Fitting a helical minibinder to a bacterial transcriptional regulator

This site on a DNA-binding transcriptional regulator from Enterobacterales mixes exposed hydrophobic side chains with many carboxylates. A binder has to cover the greasy surface without stranding those charges away from water. Nothing here is measured in the lab: both the structures and the effects of the changes are computed.

The target sequence is: MTVATHIDTASAESMIATFANAVKCIPLMTGDKSEAEYNKALELIEYLVDRDELSNPLFEPLAAKITEYENSAPEFEAFNRRLAEIPTGVAALRTLMDQNGLKAADLIDELGSKSNVSNILSGRRALTVKHIKALASRFNVPADLFI

The starting binder, with three helices, is: MFGRLLRAIVRKLEKQKDDFTEEEKQIFDAIEEVYNAYLEYVQTSPLDEKAFQKFKTLPILVKQLMRLMKERR

Structure prediction before any mutation:
């Protein structure tokens, strides 16, 4: 193995099968998205942290599956609905203002007026594409932060 | 990404924080504030709308921190 520069067919098939079999044992990865599987996934990710397995490549995919469950499962529906009432763009704008010590008056060039900034932050007015482009430019962040 | 998952993420990041830049430390502190707000929310009231404004910032903060950490390799 130490000098191989290609994978032959038998090695590729073995790697794929080994990974597929291992993933079947990991909660939420391939099977039904049950609450029991969700609870097992939480126990496993806590175990990784408790055992200092922080560089284990399982952490990120497992966290993603736990998040996916939380985003769609009925027991989280009310919590998710309340989160959804706050636009992502408003949360991004608040974050950037707080990080830079900015007030509504500091964003008139990008958003039009102090009153308009207040209406955007309250959700009474939506961010437009023009607003997002201006904010992304000012803060030097990707525009997708606001979507 | 709240509750037990967020606790795991915060604990993971906390173990790496000695390597953070000052900007990264500020973002991590904000993530911890979201976690603490969530714990208070669970204990006190499901009607706290200001808590949800803070909860909504969590994906933004995590995305910022991960980007900065990647950029410094």
């Amino acid at each position: 193995m130490t000098v191989a520069t290609h994978i032959d067919t038998a090695s590729a098939e073995s790697m794929i099968a080994t990974f597929a079999n291992a993933v079947k044992c990991i909660p939420l990865m391939t099977g039904d998205k049950s609450e029991a599987e969700y609870n097992k996934a939480l126990e496993l990710i806590e175990y990784l942290v408790d055992r200092d397995e922080l560089s284990n490549p399982l952490f990120e995919p497992l966290a993603a599956k736990i998040t996916e469950y939380e985003n769609s499962a009925p027991e989280f529906e009310a919590f998710n609905r309340r989160l959804a009432e706050i636009p992502t763009g408003v949360a991004a704008l608040r974050t950037l203002m707080d990080q830079n010590g900015l007030k509504a008056a500091d964003l008139i060039d990008e958003l039009g007026s102090k009153s308009n900034v207040s209406n955007i932050l309250s959700g009474r007015r939506a961010l437009t594409v023009k607003h997002i482009k201006a904010l992304a430019s000012r803060f030097n962040v990707p525009a997708d932060l606001f979507i | 990404m709240f509750g037990r998952l967020l606790r795991a993420i915060v604990r993971k990041l906390e173990k790496q924080k000695d390597d953070f830049t000052e900007e990264e430390k500020q973002i991590f502190d904000a993530i911890e504030e979201v976690y603490n707000a969530y714990l208070e929310y669970v204990q006190t009231s499901p009607l706290d709308e200001k808590a949800f404004q803070k909860f909504k910032t969590l994906p933004i903060l995590v995305k910022q921190l991960m980007r900065l950490m990647k950029e410094r390799r």

Each mutant is made from the running best, initially this design. Changed residues are always the binder's, and the partners they contact are the target's.

Lys15Ile + Glu49Asp + Gln64Phe is flagged as probably far looser than the running best. Lys15, on helix 1, gives up a salt bridge to Asp52 and a hydrogen bond to the Val49 backbone, neither possible for an isoleucine side chain. On helix 3, Asp49 gains a salt bridge to Arg82 and Phe64 trades the Gln99 hydrogen bond for hydrophobic contacts, but the binder shifts.

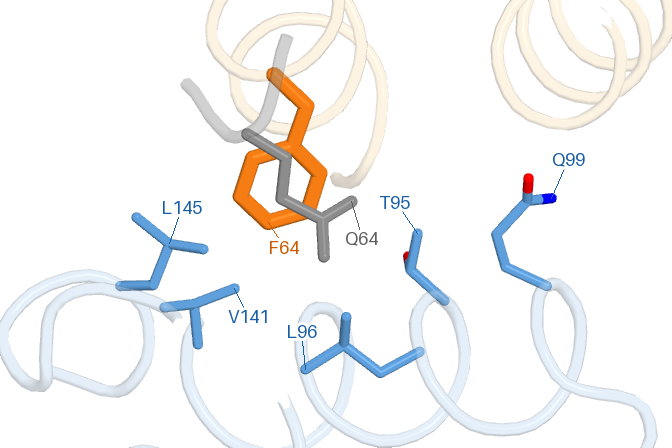
Gln64Phe near target Leu96, Gln99, Val141 and Leu145, with the old side chain gray, the new one orange and target residues blue. The close-ups each come from a single predicted structure, whose polar contacts are dashed; the text goes by what most predictions agree on, which may be fewer bonds.

The binder is altered by Arg4Val + Gln53Phe + Lys56Pro + Ile60Leu, and its predicted grip loosens greatly. Val4 cannot keep the salt bridge to Glu46. Proline removes Lys56's hydrogen bonds to the backbone of Leu83 and Ile86 and may distort helix 3. The binder moves, bringing Phe53 to Phe79 and Leu60 away from Leu145.

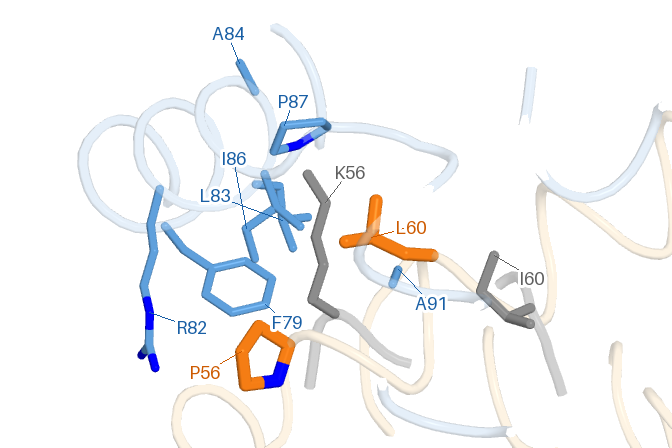
Lys56Pro and Ile60Leu near target Leu83, Ile86 and Ala91.

Following Arg11Glu + Lys15Met + Tyr38His, the complex shows much poorer predicted binding. Arg11 and Lys15 had paired with Asp50 and Asp52, while Tyr38, on helix 2, lay against Phe79. None of the replacements holds a steady contact. Stripping positive charge from opposite the aspartates, and adding a carboxylate, is a plausible cause.

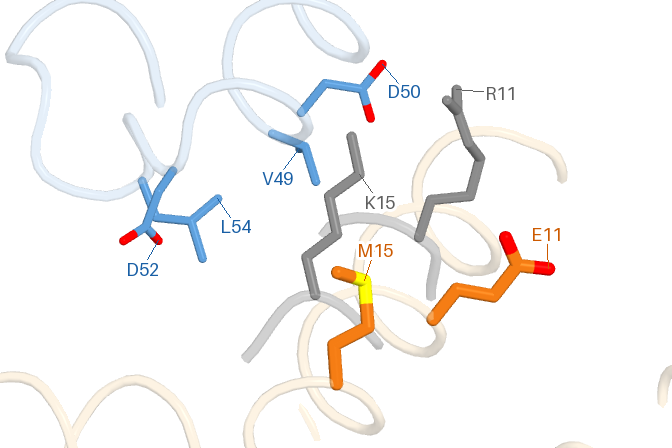
Lys15Met and Arg11Glu near target Val49, Asp50, Asp52 and Leu54.

The effect of Arg4Tyr + Phe55Leu + Ile60Lys on modelled binding is strongly detrimental. Tyr4 touches Glu46 but cannot form a salt bridge, while Leu55 stays on Phe79. Lys60 leaves Ala91, Ala92 and Thr95 to hydrogen-bond with the backbone of Asp144 and Ile147. The whole binder repositions, so no single change can be blamed.

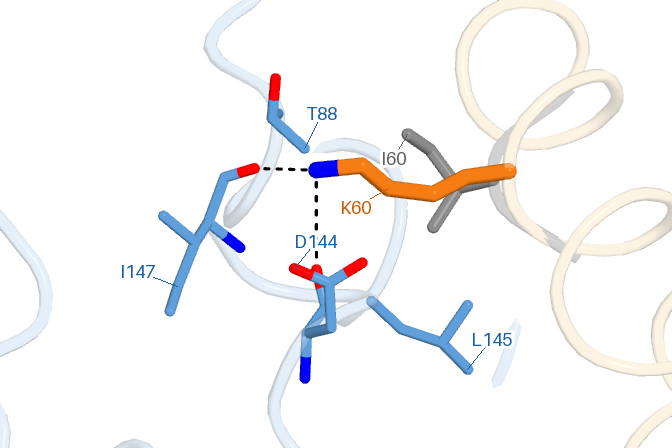
Ile60Lys near target Asp144, Leu145 and Ile147, with the old binder laid onto the new pose.

Leu5Phe + Lys12Gly + Tyr38Phe + Phe55Tyr comes out as probably looser than the running best. Phe5 spreads beyond Leu5's partners, Ala63 and Ile66, and both swapped aromatics keep Phe79. Gly12, however, has no side chain to cover Leu54 and Phe59, and its flexibility may weaken helix 1.

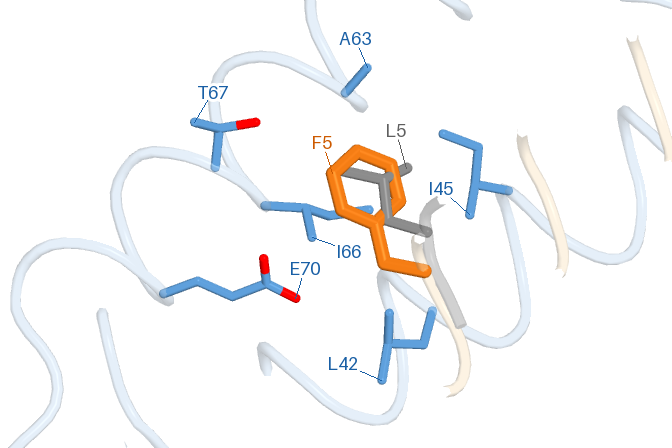
Leu5Phe among target Leu42, Ile45, Ala63, Ile66 and Glu70.

With Met1Val + Leu5Met + Phe52Tyr + Arg67Lys, the predicted grip loosens greatly. The backbone hydrogen bond from residue 1 to Glu70 goes, as does that from binder Lys15 to Val49. Yet Met5, Tyr52 and Lys67 keep their predecessors' partners, so the contacts hardly explain so large a drop.

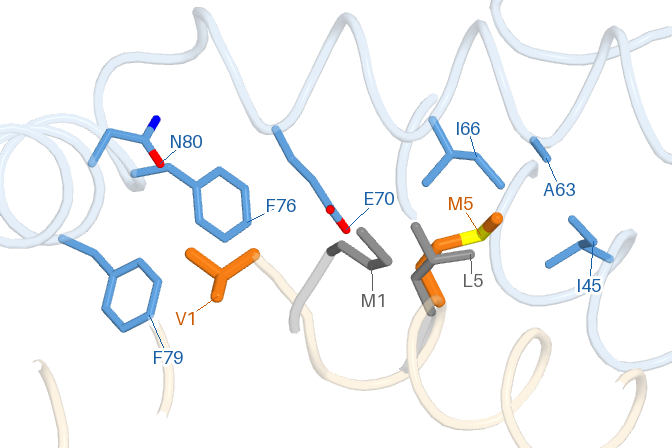
Leu5Met and Met1Val near target Ile45, Ala63, Ile66 and Glu70.

Following Phe2Lys + Ala8Ile + Phe52Leu + Lys54His, predicted binding improves, and this mutant becomes the running best. Phe2, in the N-terminal loop, had rested only on Phe79. Lys2 lays its aliphatic stem along Glu70, Phe76 and Phe79 and hydrogen-bonds to Asn71 and Asn80, suiting a partly polar patch. Ile8 reaches Ile45 and Glu46, where alanine merely grazed the surface. Leu52 keeps Phe79, Arg82 and Leu83, and His54 has no steady partner. Lys2 and Ile8 are the likeliest contributors, though neither is tested alone.

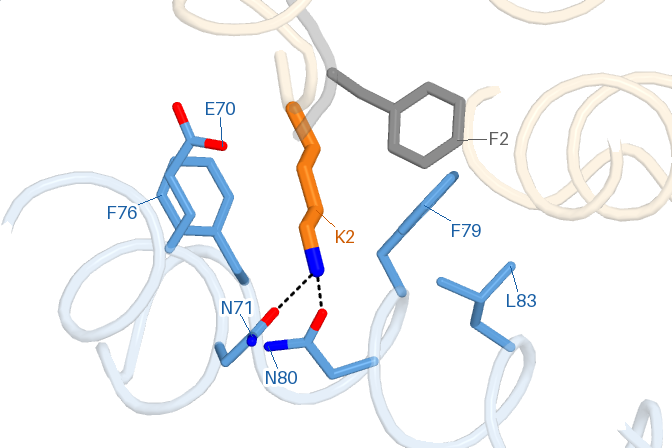
Phe2Lys near target Glu70, Asn71, Phe76, Phe79 and Asn80, with the old binder laid onto the new pose.

The effect of Lys15Arg + Leu61His + Lys63Leu is predicted to be detrimental. Arg15 preserves the Asp52 salt bridge but drops a hydrogen bond to the Asp50 backbone. On helix 3, His61 moves from Thr95 to Leu145, which Leu63 no longer reaches. These small losses may add up despite the retained charge at 15.

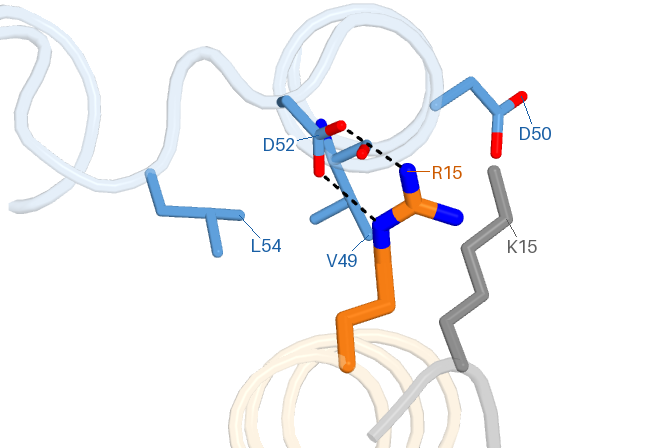
Lys15Arg near target Val49, Asp50, Asp52 and Leu54.

Pro46Met + Leu61His + Gln64Leu is flagged as probably looser than the running best. Met46, in the loop before helix 3, makes no steady contact, and replacing proline may relax that loop; neighboring binder Leu47 loses Ala78. His61 takes over the Gln99 hydrogen bond as Leu64 turns to Val141 and Leu145, an exchange that does not obviously explain the decline.

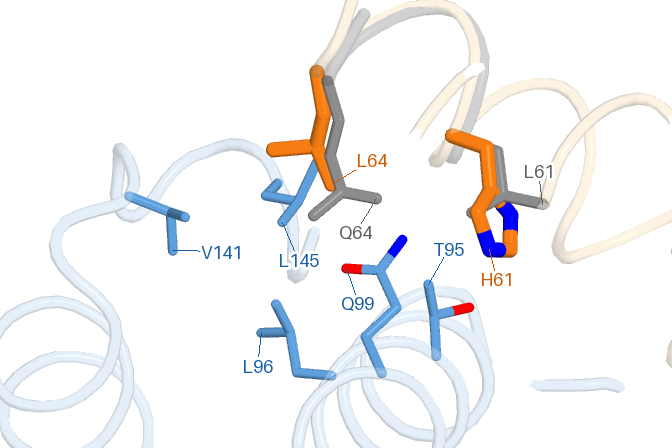
Gln64Leu and Leu61His near target Thr95, Gln99, Val141 and Leu145.

Arg4Asn + Leu5Ile + Lys12Asp + Gln64Tyr loosens the predicted grip. Asn4 hydrogen-bonds to target Tyr38 instead of Asn39, branched Ile5 loses Ile45, and Tyr64 leaves Gln99 for Pro142. Asp12 loses Val49 and brings negative charge toward an already acidic surface, which probably does not help.

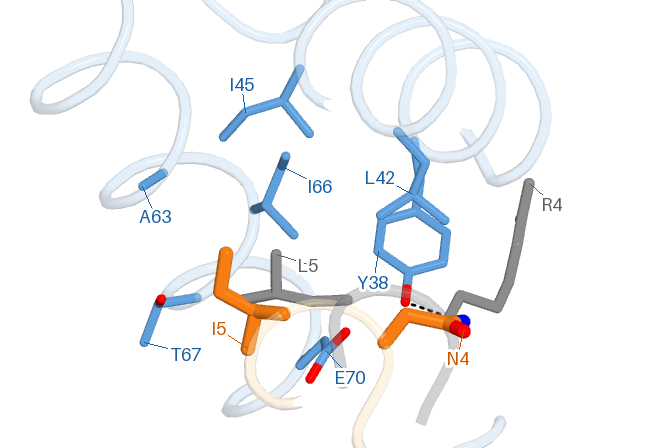
Leu5Ile and Arg4Asn near target Tyr38, Leu42, Ile45, Ile66 and Glu70.

Following Arg7Lys + Lys12Leu + Gln53Leu, modelled binding is impaired. Leu12 keeps Val49, Leu54 and Phe59, and Leu53 adds contacts with Ile86, Ala91 and Arg94. But Lys7 fails to hold arginine's salt bridge to Glu46, and helix 1 loses a positive charge at 12, which may outweigh the extra hydrophobic contact.

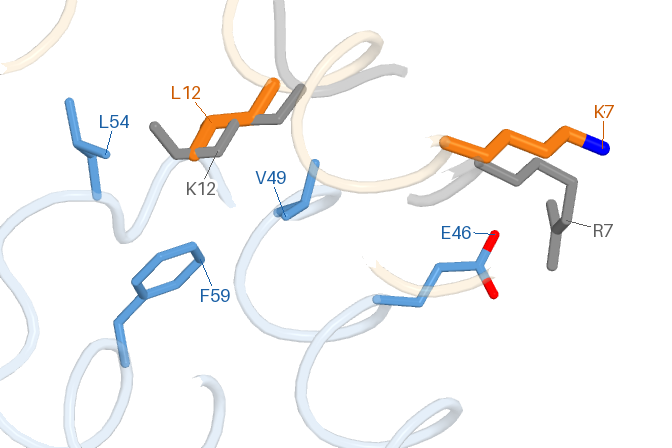
Lys12Leu and Arg7Lys near target Glu46, Val49, Leu54 and Phe59.

The predicted effect of Tyr38Val + Glu49Tyr + Lys56Gln + Ile60His is strongly detrimental. Val38 falls short of Phe79, and Tyr49 trades the Arg82 salt bridge for contact with Ile86. Gln56 keeps lysine's backbone hydrogen bonds but covers less surface, while His60 swaps Ala91, Ala92, Thr95 and Leu145 for Thr88. Those hydrogen bonds alone seem insufficient to hold helix 3.

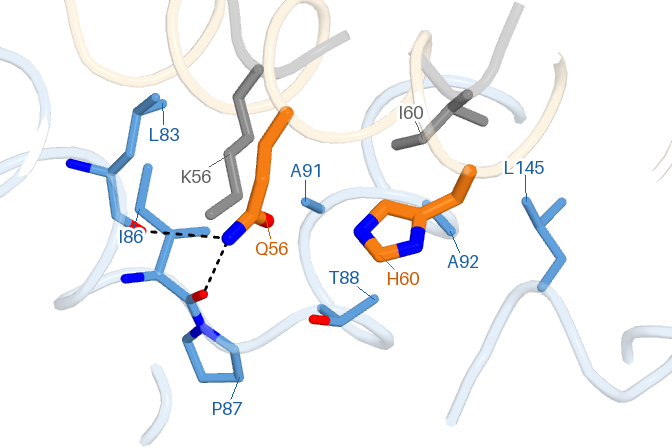
Lys56Gln and Ile60His near target Leu83, Ile86, Thr88, Ala91 and Leu145.

Lys2Arg + Leu5Asp + Leu52Phe is probably far looser than the running best. Arg2 keeps none of lysine's contacts. Asp5 abandons Ile45, Ala63 and Ile66 and sits near the like charge of Glu70, which may push the whole N-terminus away. Phe52 retains leucine's partners and adds Ile86, making it a less likely culprit.

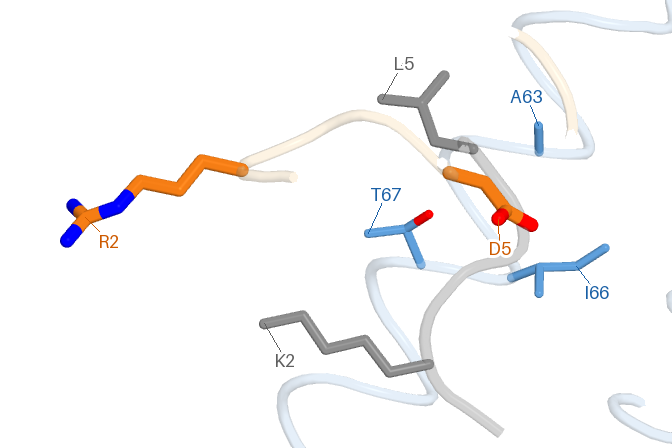
Lys2Arg and Leu5Asp with target Ala63, Ile66 and Thr67, the old binder laid onto the new pose.

The binder is altered by Pro46Ala + Leu47Tyr + Lys56Asn + Lys63Arg, and its computed grip is much weakened. In the loop, Ala46 has no steady partner and Tyr47 keeps Phe79 but loses Ala78. Asn56, apparently too short for the backbone of Leu83 and Ile86, retains only Ala91, and Arg63 just brushes Leu145.

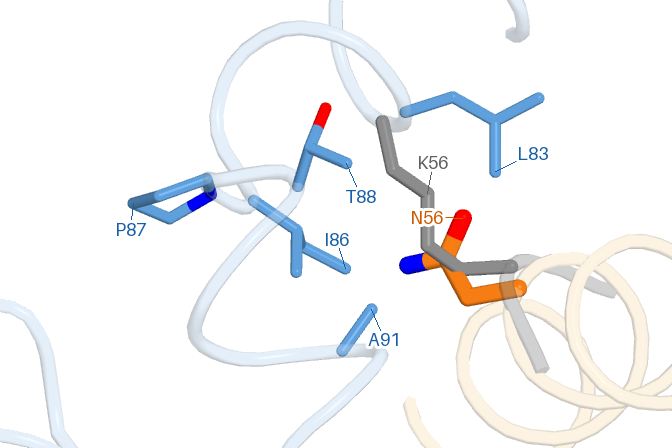
Lys56Asn near target Leu83, Ile86, Thr88 and Ala91.

Following Arg4Glu + Leu5Pro + Leu47Lys, predicted binding is severely impaired. Glu4 loses Asn39 and Leu42, while Pro5 loses Ile45 and its backbone hydrogen bond to Glu70, for which proline has no amide hydrogen. Binder Lys2 also slips off Glu70, Asn71 and Phe76. Lys47 bonds through its backbone to Arg82 but uncovers Ala78 and Phe79.

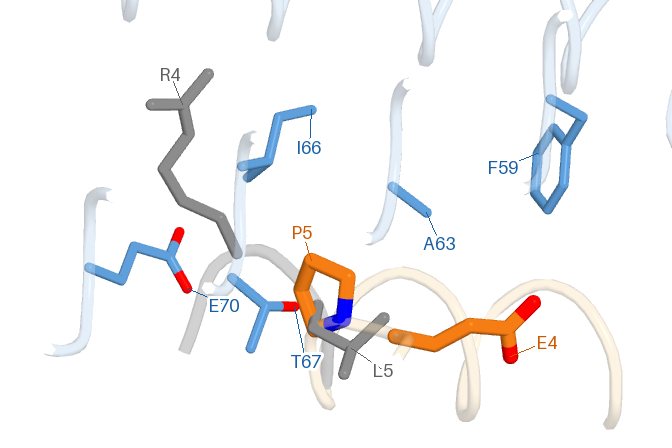
Leu5Pro and Arg4Glu near target Phe59, Ala63, Ile66 and Glu70, with the old binder laid onto the new pose.

The effect of Phe55His + Ile60Lys + Gln64Ile on predicted binding is favorable, and this becomes the running best. His55 keeps Phe79 but loses Leu83. Lys60 runs along Thr88 and Leu145 to hydrogen-bond with the backbone of Ile147, the target's last residue. Ile64 exchanges Gln99 for Pro142, Asp144 and Leu145. Binder Thr57 now meets Ala92, which residue 60 has vacated, and binder Arg67 pairs with Asp144. Ile60Lys appeared earlier in a much poorer mutant, so its value presumably depends on the accompanying residues.

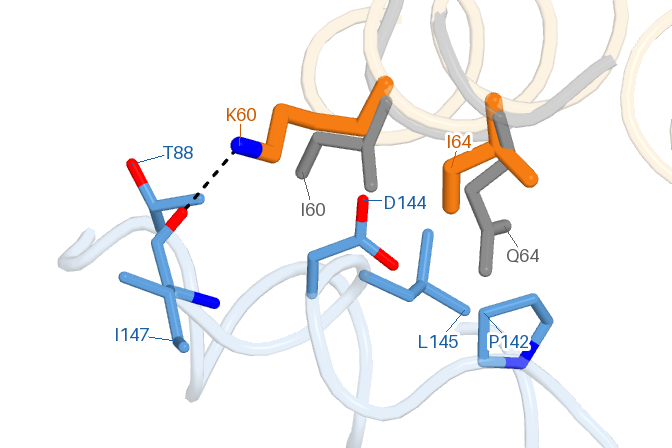
Ile60Lys and Gln64Ile near target Thr88, Pro142, Asp144, Leu145 and Ile147, with the old binder laid onto the new pose.

Lys15Tyr + Tyr38Val + Leu47Ser is flagged as probably far looser than the running best. Tyr15 keeps Leu54 but forfeits the Asp52 salt bridge and the Val49 hydrogen bond. Ser47 retains only a backbone bond to Arg82, uncovering Ala78 and Phe79. Tyr38 was already marginal at Phe79, so the other changes probably matter more at the interface.

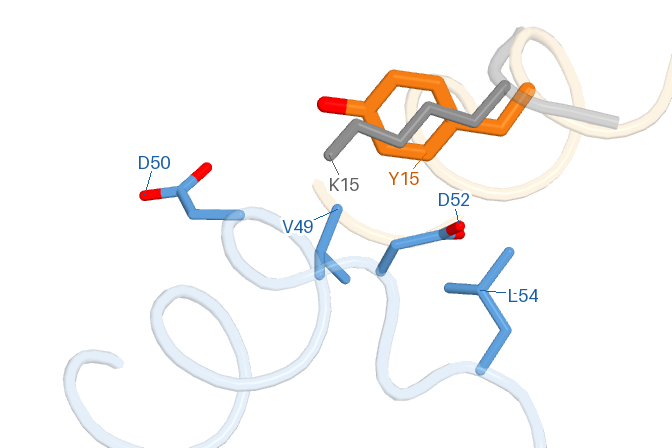
Lys15Tyr near target Val49, Asp50, Asp52 and Leu54.

The best design overall therefore carries Phe2Lys + Ala8Ile + Phe52Leu + Lys54His together with Phe55His + Ile60Lys + Gln64Ile. Its interface is confidently modelled, and it is predicted to bind better than the start.

Its sequence is: MKGRLLRIIVRKLEKQKDDFTEEEKQIFDAIEEVYNAYLEYVQTSPLDEKALQHHKTLPKLVKILMRLMKERR

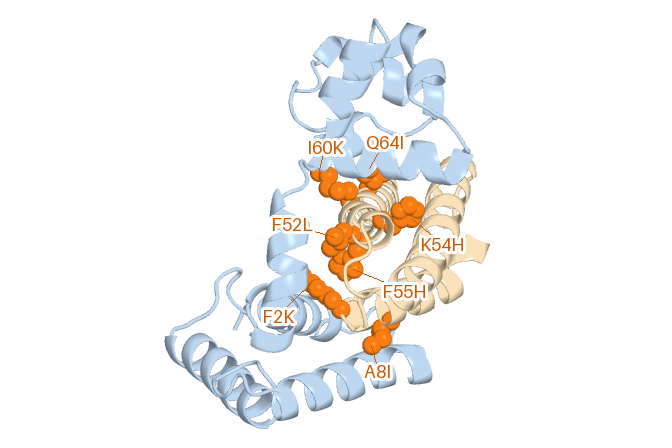
The whole final complex, with the target pale blue, the binder pale orange and side chains that differ from the start as orange spheres.

Since every mutant combines changes, preferences at single positions remain inferences. On helix 1, the predictions favor binder Arg7, Arg11 and Lys15 facing target Glu46, Asp50 and Asp52, with Leu5 and Ile8 covering the hydrophobic patch around Ile45. Long, charged side chains suit the mixed surfaces: binder Lys2 by target Phe76 and Asn80, Arg4 by Asn39 and Leu42, and Lys12 over Leu54 and Phe59. Target Phe79 is best met by leucines at binder 47 and 52. On helix 3, the models favor Lys56 reaching the backbone of target Leu83 and Ile86, and Lys60 together with Ile64 around target Leu145. They argue against carboxylates on the binding face of helix 1, proline or glycine at helical contact positions, and shorter side chains at 56, and they suggest that added hydrophobic contact seldom repays a lost salt bridge.